The starting design is a 69-residue minibinder that lays two helices against 5-formyltetrahydrofolate cyclo-ligase from an unclassified Hydrogenobaculum.

Target sequence: MSKKELRSIFLKRRDMLSEEDVYKASLEIAKNLSQDKDFKRAKSVMAYIPIRKEVDPLVDMSIYEGKIVSVPKIVDNTLVPCLYKGPFVKSVYNTLEPEECQKTNIDLCLVPGVCFDKHLYRVGFGKGFYDRFLSANKNIFSIGICYDFQIVDSIEKDPFDVKLNKIISENYVIEGGNYQWKLLL

Starting binder: SRERLRRSIRRLEKIRLRLHFAFRALQRFLYSSSSEASGEIFDFARKFQSRRFARFRSRIESLERRLRR

On the binder's first helix, Arg16, Leu17, His20, Phe21 and Arg24 meet the target helix carrying Glu19, Glu20 and Tyr23, while binder Tyr31 reaches target Phe88 and Leu96. On the second helix, Phe42, Asp43 and Arg46 cover the target's Tyr84 to Phe88 stretch, and binder Phe53 and Arg57 sit by target Asp60. All structures and binding outcomes here come from prediction, and none has been measured.

## Position 57 to lysine

Lysine in place of Arg57 is predicted to improve binding. It keeps the salt bridge to target Asp60 and the hydrogen bond to target Ser62. Elsewhere, binder Phe21 and Phe53 settle against target Tyr23, and binder Arg24 switches from target Glu19 to Asp56, so the benefit may come from better overall seating. This mutant becomes the parent for what follows.

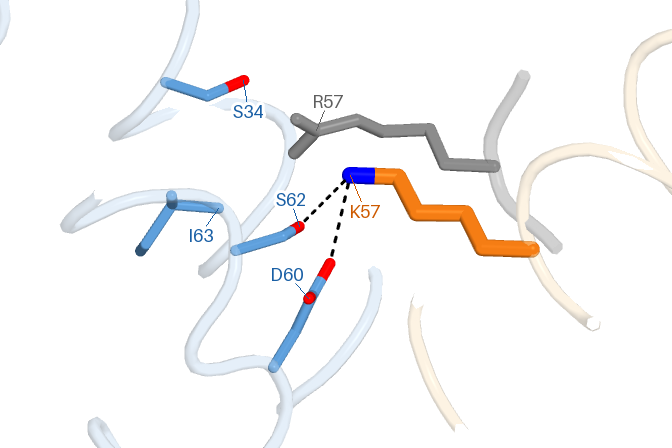
Lysine (orange) in place of Arg57 (gray), with target Asp60, Ser62 and Ile63 in blue. Throughout, dashed lines are the polar contacts of just the one model drawn; only those that persist from model to model count as bonds in the text.

## Position 46 to tyrosine

Tyrosine in place of Arg46 is expected to hurt badly. The ring keeps the contact with target Met61 and adds target Tyr84, but binder Phe21 leaves target Tyr23. The extra packing apparently cannot make up for that loss, or for arginine's charge and flexibility.

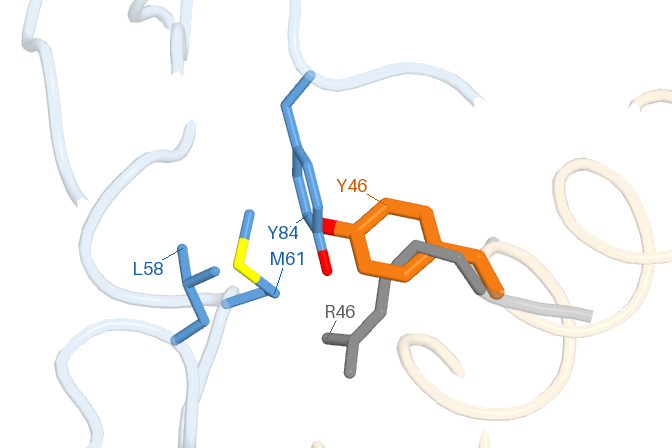
Tyrosine in place of Arg46, with target Leu58, Met61 and Tyr84.

## Position 27 to arginine

With arginine in place of Gln27, predicted binding is reduced. Either residue only grazes target Tyr84, so the cost seems indirect. Binder Arg24 returns from target Asp56 to Glu19, and binder Phe21 and Arg46 let go of target Tyr23 and Met61, respectively.

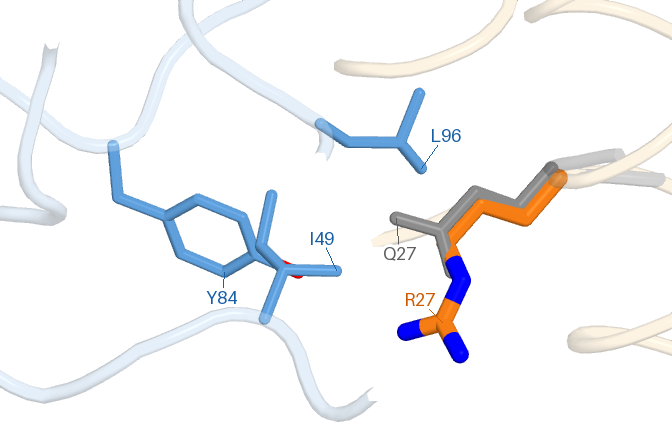
Arginine in place of Gln27, with target Ile49, Tyr84 and Leu96.

## Position 17 to alanine

Alanine in place of Leu17 leaves predicted binding essentially unchanged. Leucine rests on target Glu20 and Tyr23, whereas alanine reaches only Tyr23, suggesting that the Glu20 contact contributes little. The parent keeps leucine.

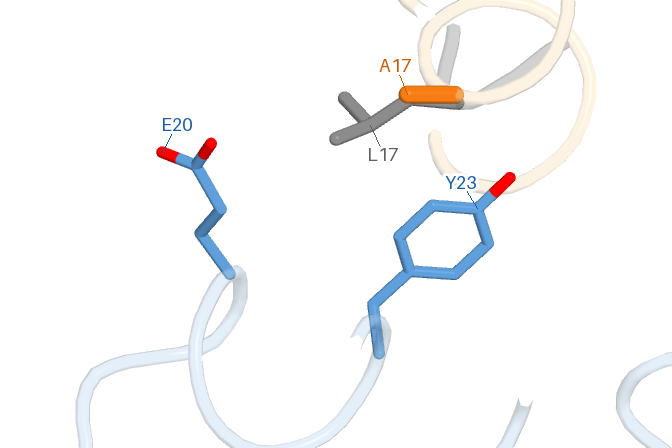
Alanine in place of Leu17, beside target Glu20 and Tyr23.

## Position 53 to arginine

Arginine in place of Phe53 is predicted to destabilize the complex severely. The parent's ring lies against target Tyr23, Leu27 and Asp60, but the mutant cannot be placed on the target with confidence. A flexible, charged side chain is probably a poor match for this largely nonpolar patch.

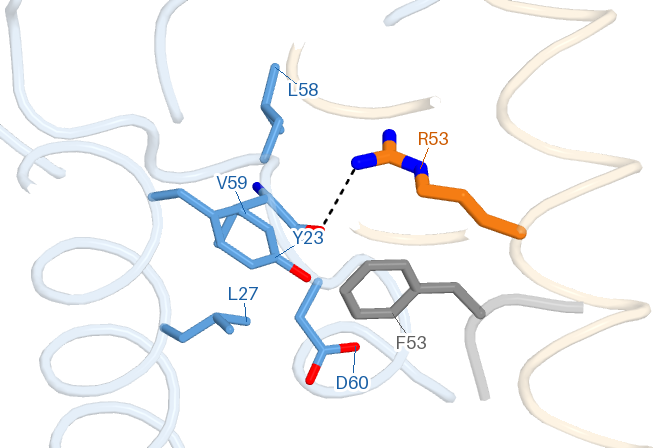
Arginine in place of Phe53, with target Tyr23, Leu27 and Asp60.

## Position 53 to tryptophan

The mutant with tryptophan in place of Phe53 is predicted to bind far worse. It retains target Tyr23 and Leu27 but loses Asp60, and the binder shifts. Binder Arg24 trades target Asp56 for Glu19 and the Arg52 backbone, and binder Arg28 also pairs with Glu19. Meanwhile, binder Phe21 and Phe42 come off target Tyr23 and Tyr84, respectively. The larger ring likely does not fit the original seating.

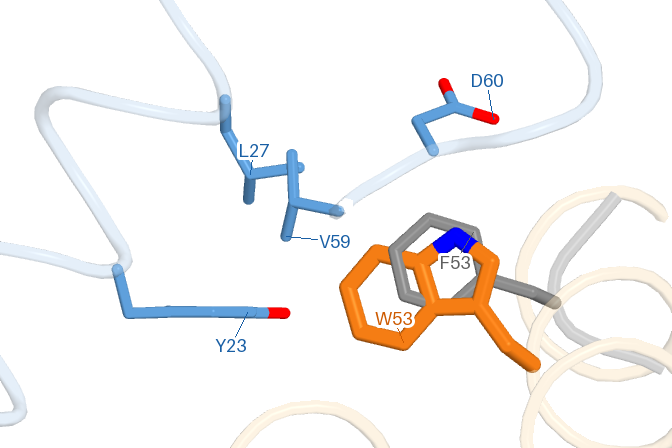
Tryptophan in place of Phe53, with target Tyr23, Leu27, Val59 and Asp60.

## Position 43 to leucine

Leucine in place of Asp43 is predicted to impair binding greatly. Aspartate hydrogen-bonds to the backbone of target Gly86, which a leucine side chain cannot do. No reliable pose emerges for the mutant, plausibly because this polar anchor is gone.

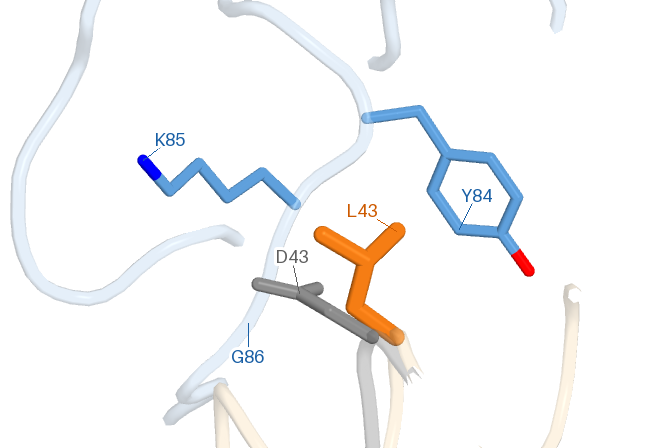
Leucine in place of Asp43, laid onto the parent's pose, with target Tyr84, Lys85 and Gly86.

## Position 17 to histidine

Predicted binding stays about the same with histidine in place of Leu17. Histidine remains against target Tyr23 and turns the packing with target Glu20 into a hydrogen bond, while binder Phe53 loses touch with Tyr23. These changes may offset each other, and the substitution is not kept.

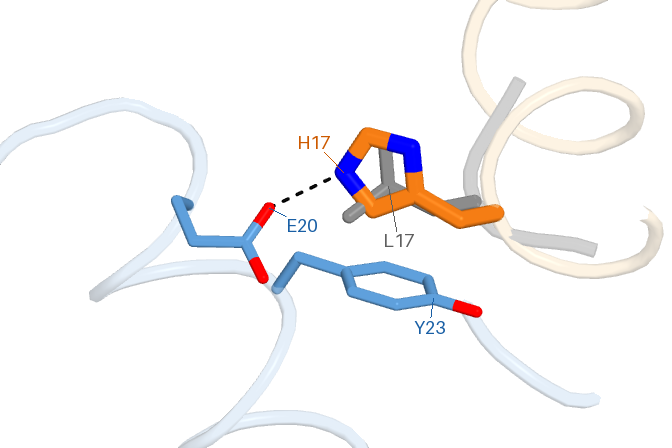
Histidine in place of Leu17, beside target Glu20 and Tyr23.

## Position 17 to isoleucine

Isoleucine in place of Leu17 is expected to hurt. It touches target Glu20 and Tyr23 just as leucine does, so its own contacts do not explain the result. Binder Phe21, a helical turn away, does lose Tyr23, perhaps because isoleucine branches close to the backbone and disturbs its neighbors.

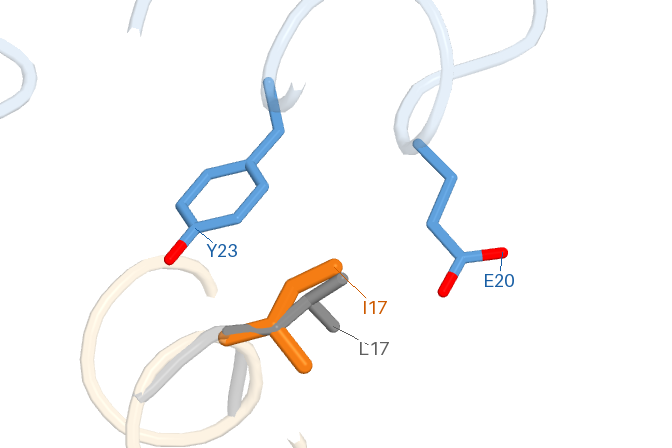
Isoleucine in place of Leu17, beside target Glu20 and Tyr23.

## Position 42 to leucine

With leucine in place of Phe42, predicted binding is sharply reduced. Phenylalanine spans target Tyr84 and Phe88, while leucine reaches only Phe88, and the pose moves. Binder Arg24, Arg28 and Tyr31 find new polar partners in target Arg52, Glu19 and Lys90, but binder Phe21, Arg24 and Arg46 lose target Tyr23, Asp56 and Met61, respectively. The ring probably helps hold the whole binder in register.

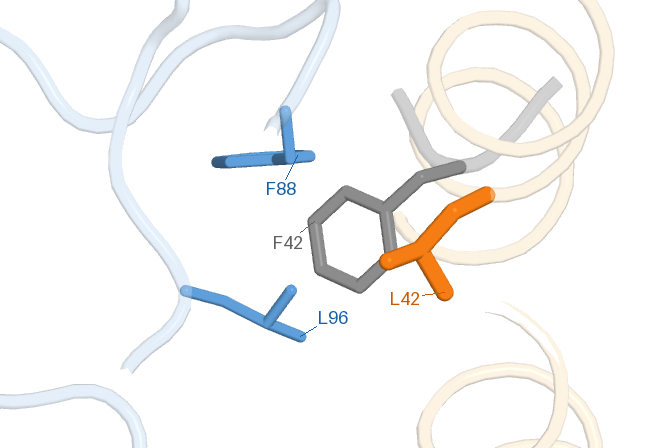
Leucine in place of Phe42, with the parent laid onto the new pose, near target Phe88 and Leu96.

## Position 57 to methionine

Methionine in place of Lys57 is predicted to destabilize the complex greatly. Although similar to lysine in shape, it lacks the charged amine that engages target Asp60 and Ser62. That loss likely explains why no convincing bound arrangement is found.

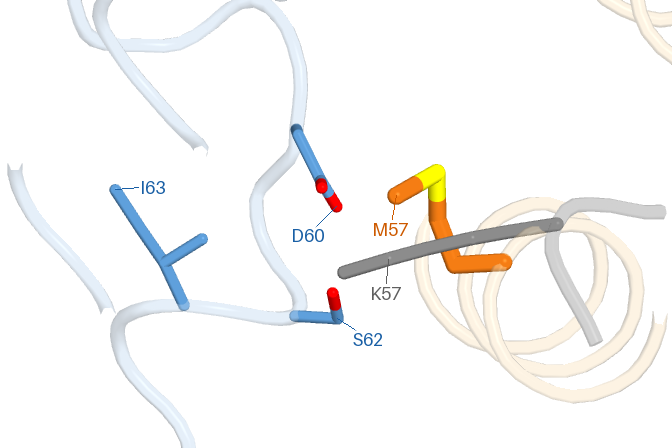
Methionine in place of Lys57, with target Asp60, Ser62 and Ile63.

## Position 31 to alanine

Alanine in place of Tyr31 is expected to make little difference. Alanine still touches target Leu96 and picks up target Phe88. Binder Gln27 also comes against Leu96, while binder Arg46 loses target Met61. The tyrosine ring looks dispensable, though it stays in the parent.

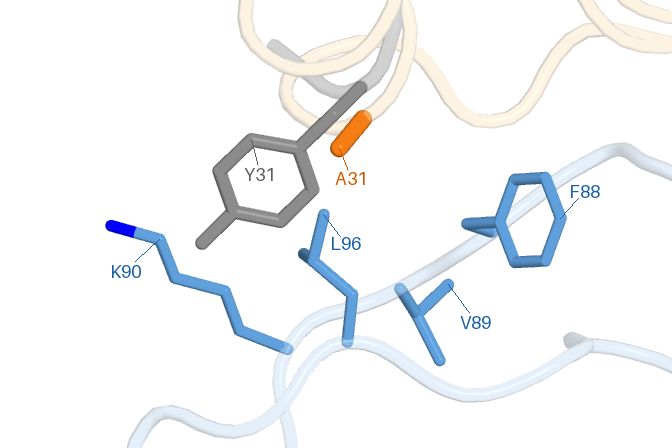
Alanine in place of Tyr31, with target Phe88, Val89, Lys90 and Leu96.

## Position 43 to glutamate

Glutamate in place of Asp43 is predicted to impair binding. It preserves the hydrogen bond to the target's Gly86 backbone and adds packing against target Lys85, but binder Phe21 and Arg46 part from target Tyr23 and Met61. Making the same bond with a longer side chain may nudge the binder out of place.

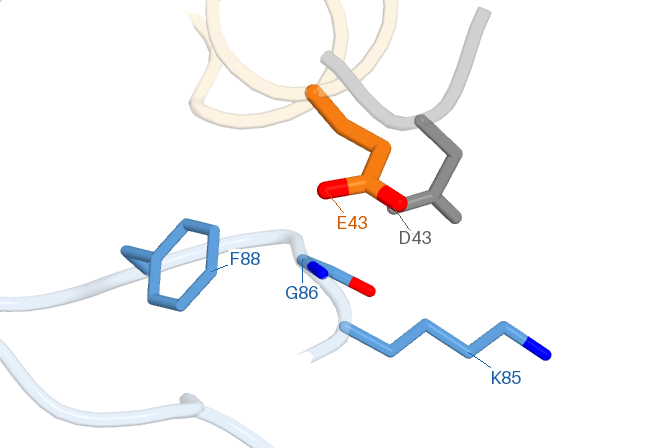
Glutamate in place of Asp43, with target Lys85, Gly86 and Phe88.

## Position 57 to isoleucine

With isoleucine in place of Lys57, the design is predicted to bind much worse. A nonpolar side chain can replace neither the salt bridge to target Asp60 nor the hydrogen bond to target Ser62. As with methionine, the binder's placement becomes uncertain, which points to a need for positive charge here.

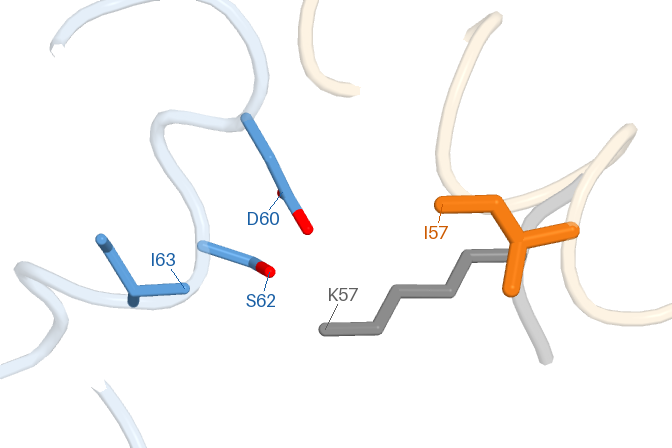
Isoleucine in place of Lys57, with target Asp60, Ser62 and Ile63.

## Position 24 to proline

Proline in place of Arg24 is expected to hurt severely. It removes the charge that pairs with target Asp56, and no trustworthy pose results. Proline also tends to break helices, so the damage could come from the fold as much as from the missing salt bridge.

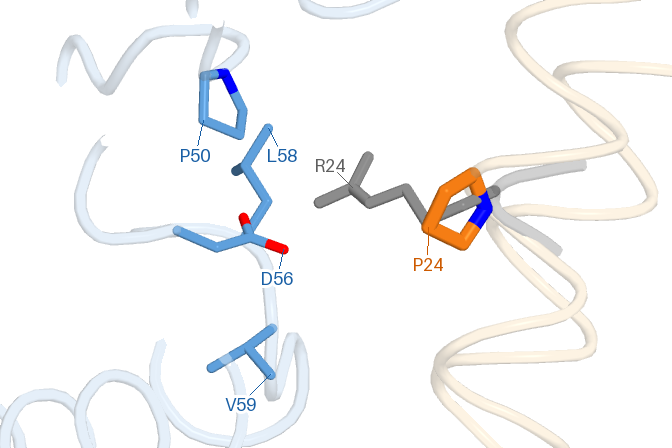
Proline in place of Arg24, with target Pro50, Asp56, Leu58 and Val59.

## Position 24 to lysine

Lysine in place of Arg24 is predicted to stabilize the complex. Both residues form a salt bridge with target Asp56, so the contacts offer no clear reason, although the compact amine may fit this loop more easily. This mutant becomes the parent, with Lys57 carried along.

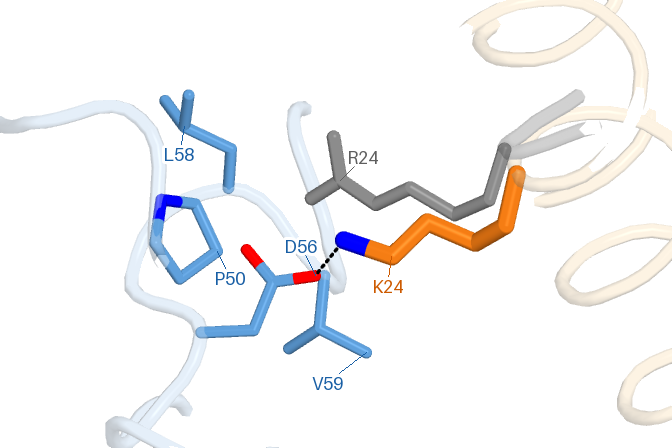
Lysine in place of Arg24, with target Pro50, Asp56, Leu58 and Val59.

## Position 20 to tyrosine

Tyrosine in place of His20 leaves predicted binding about where it is. It keeps histidine's contacts with target Tyr23 and Val59, and adds packing and a hydrogen bond with target Asp56. That acid already pairs with binder Lys24, so another partner may add little. The parent retains histidine.

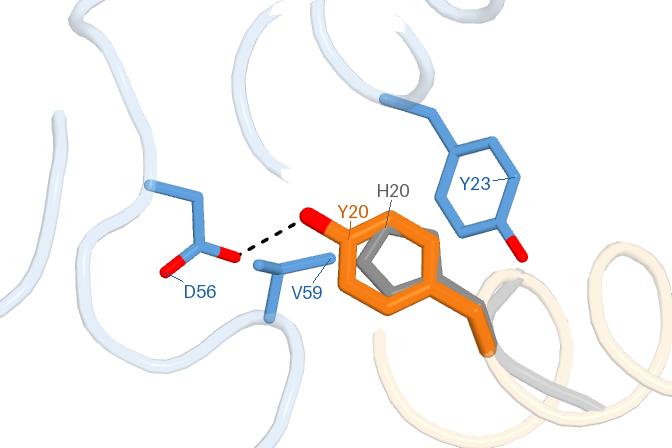
Tyrosine in place of His20, with target Tyr23, Asp56 and Val59.

## The resulting design

The best design carries lysine in place of both Arg24 and Arg57. It is predicted to bind far better than the starting design, and its interface is modelled with confidence.

Final binder: SRERLRRSIRRLEKIRLRLHFAFKALQRFLYSSSSEASGEIFDFARKFQSRRFARFKSRIESLERRLRR

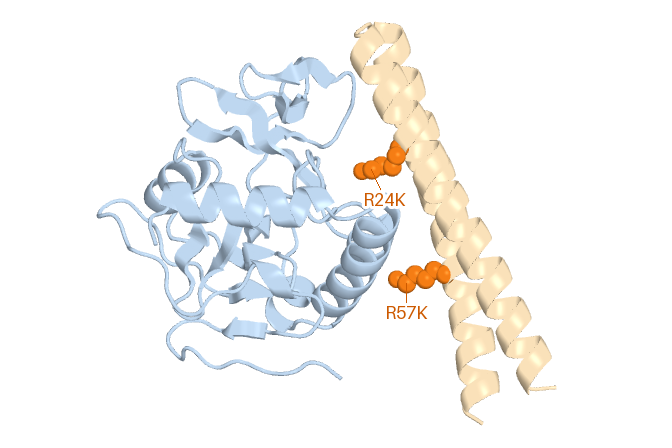
The final complex, with the target pale blue, the binder pale orange, and binder Lys24 and Lys57 as orange spheres.

## What this target wants

The predictions favor positive charges at binder positions 24 and 57, facing target Asp56 and Asp60, with lysine preferred to arginine at both. They also favor phenylalanine at 53 against target Tyr23 and Leu27, phenylalanine at 42 across target Tyr84 and Phe88, and a short aspartate at 43 for the target's Gly86 backbone. Contact between binder Phe21 and target Tyr23 seems worth preserving, since many poorer mutants lose it, though no substitution tests it directly.

There is more freedom at binder position 17 (alanine or histidine), 20 (tyrosine) and 31 (alanine), but no predicted gain. The predictions argue against nonpolar residues at 43 or 57, glutamate at 43, arginine or tryptophan at 53, leucine at 42, tyrosine at 46, arginine at 27, isoleucine at 17 and proline at 24. On this surface, an added contact appears to count for less than keeping both helices seated on their existing anchors.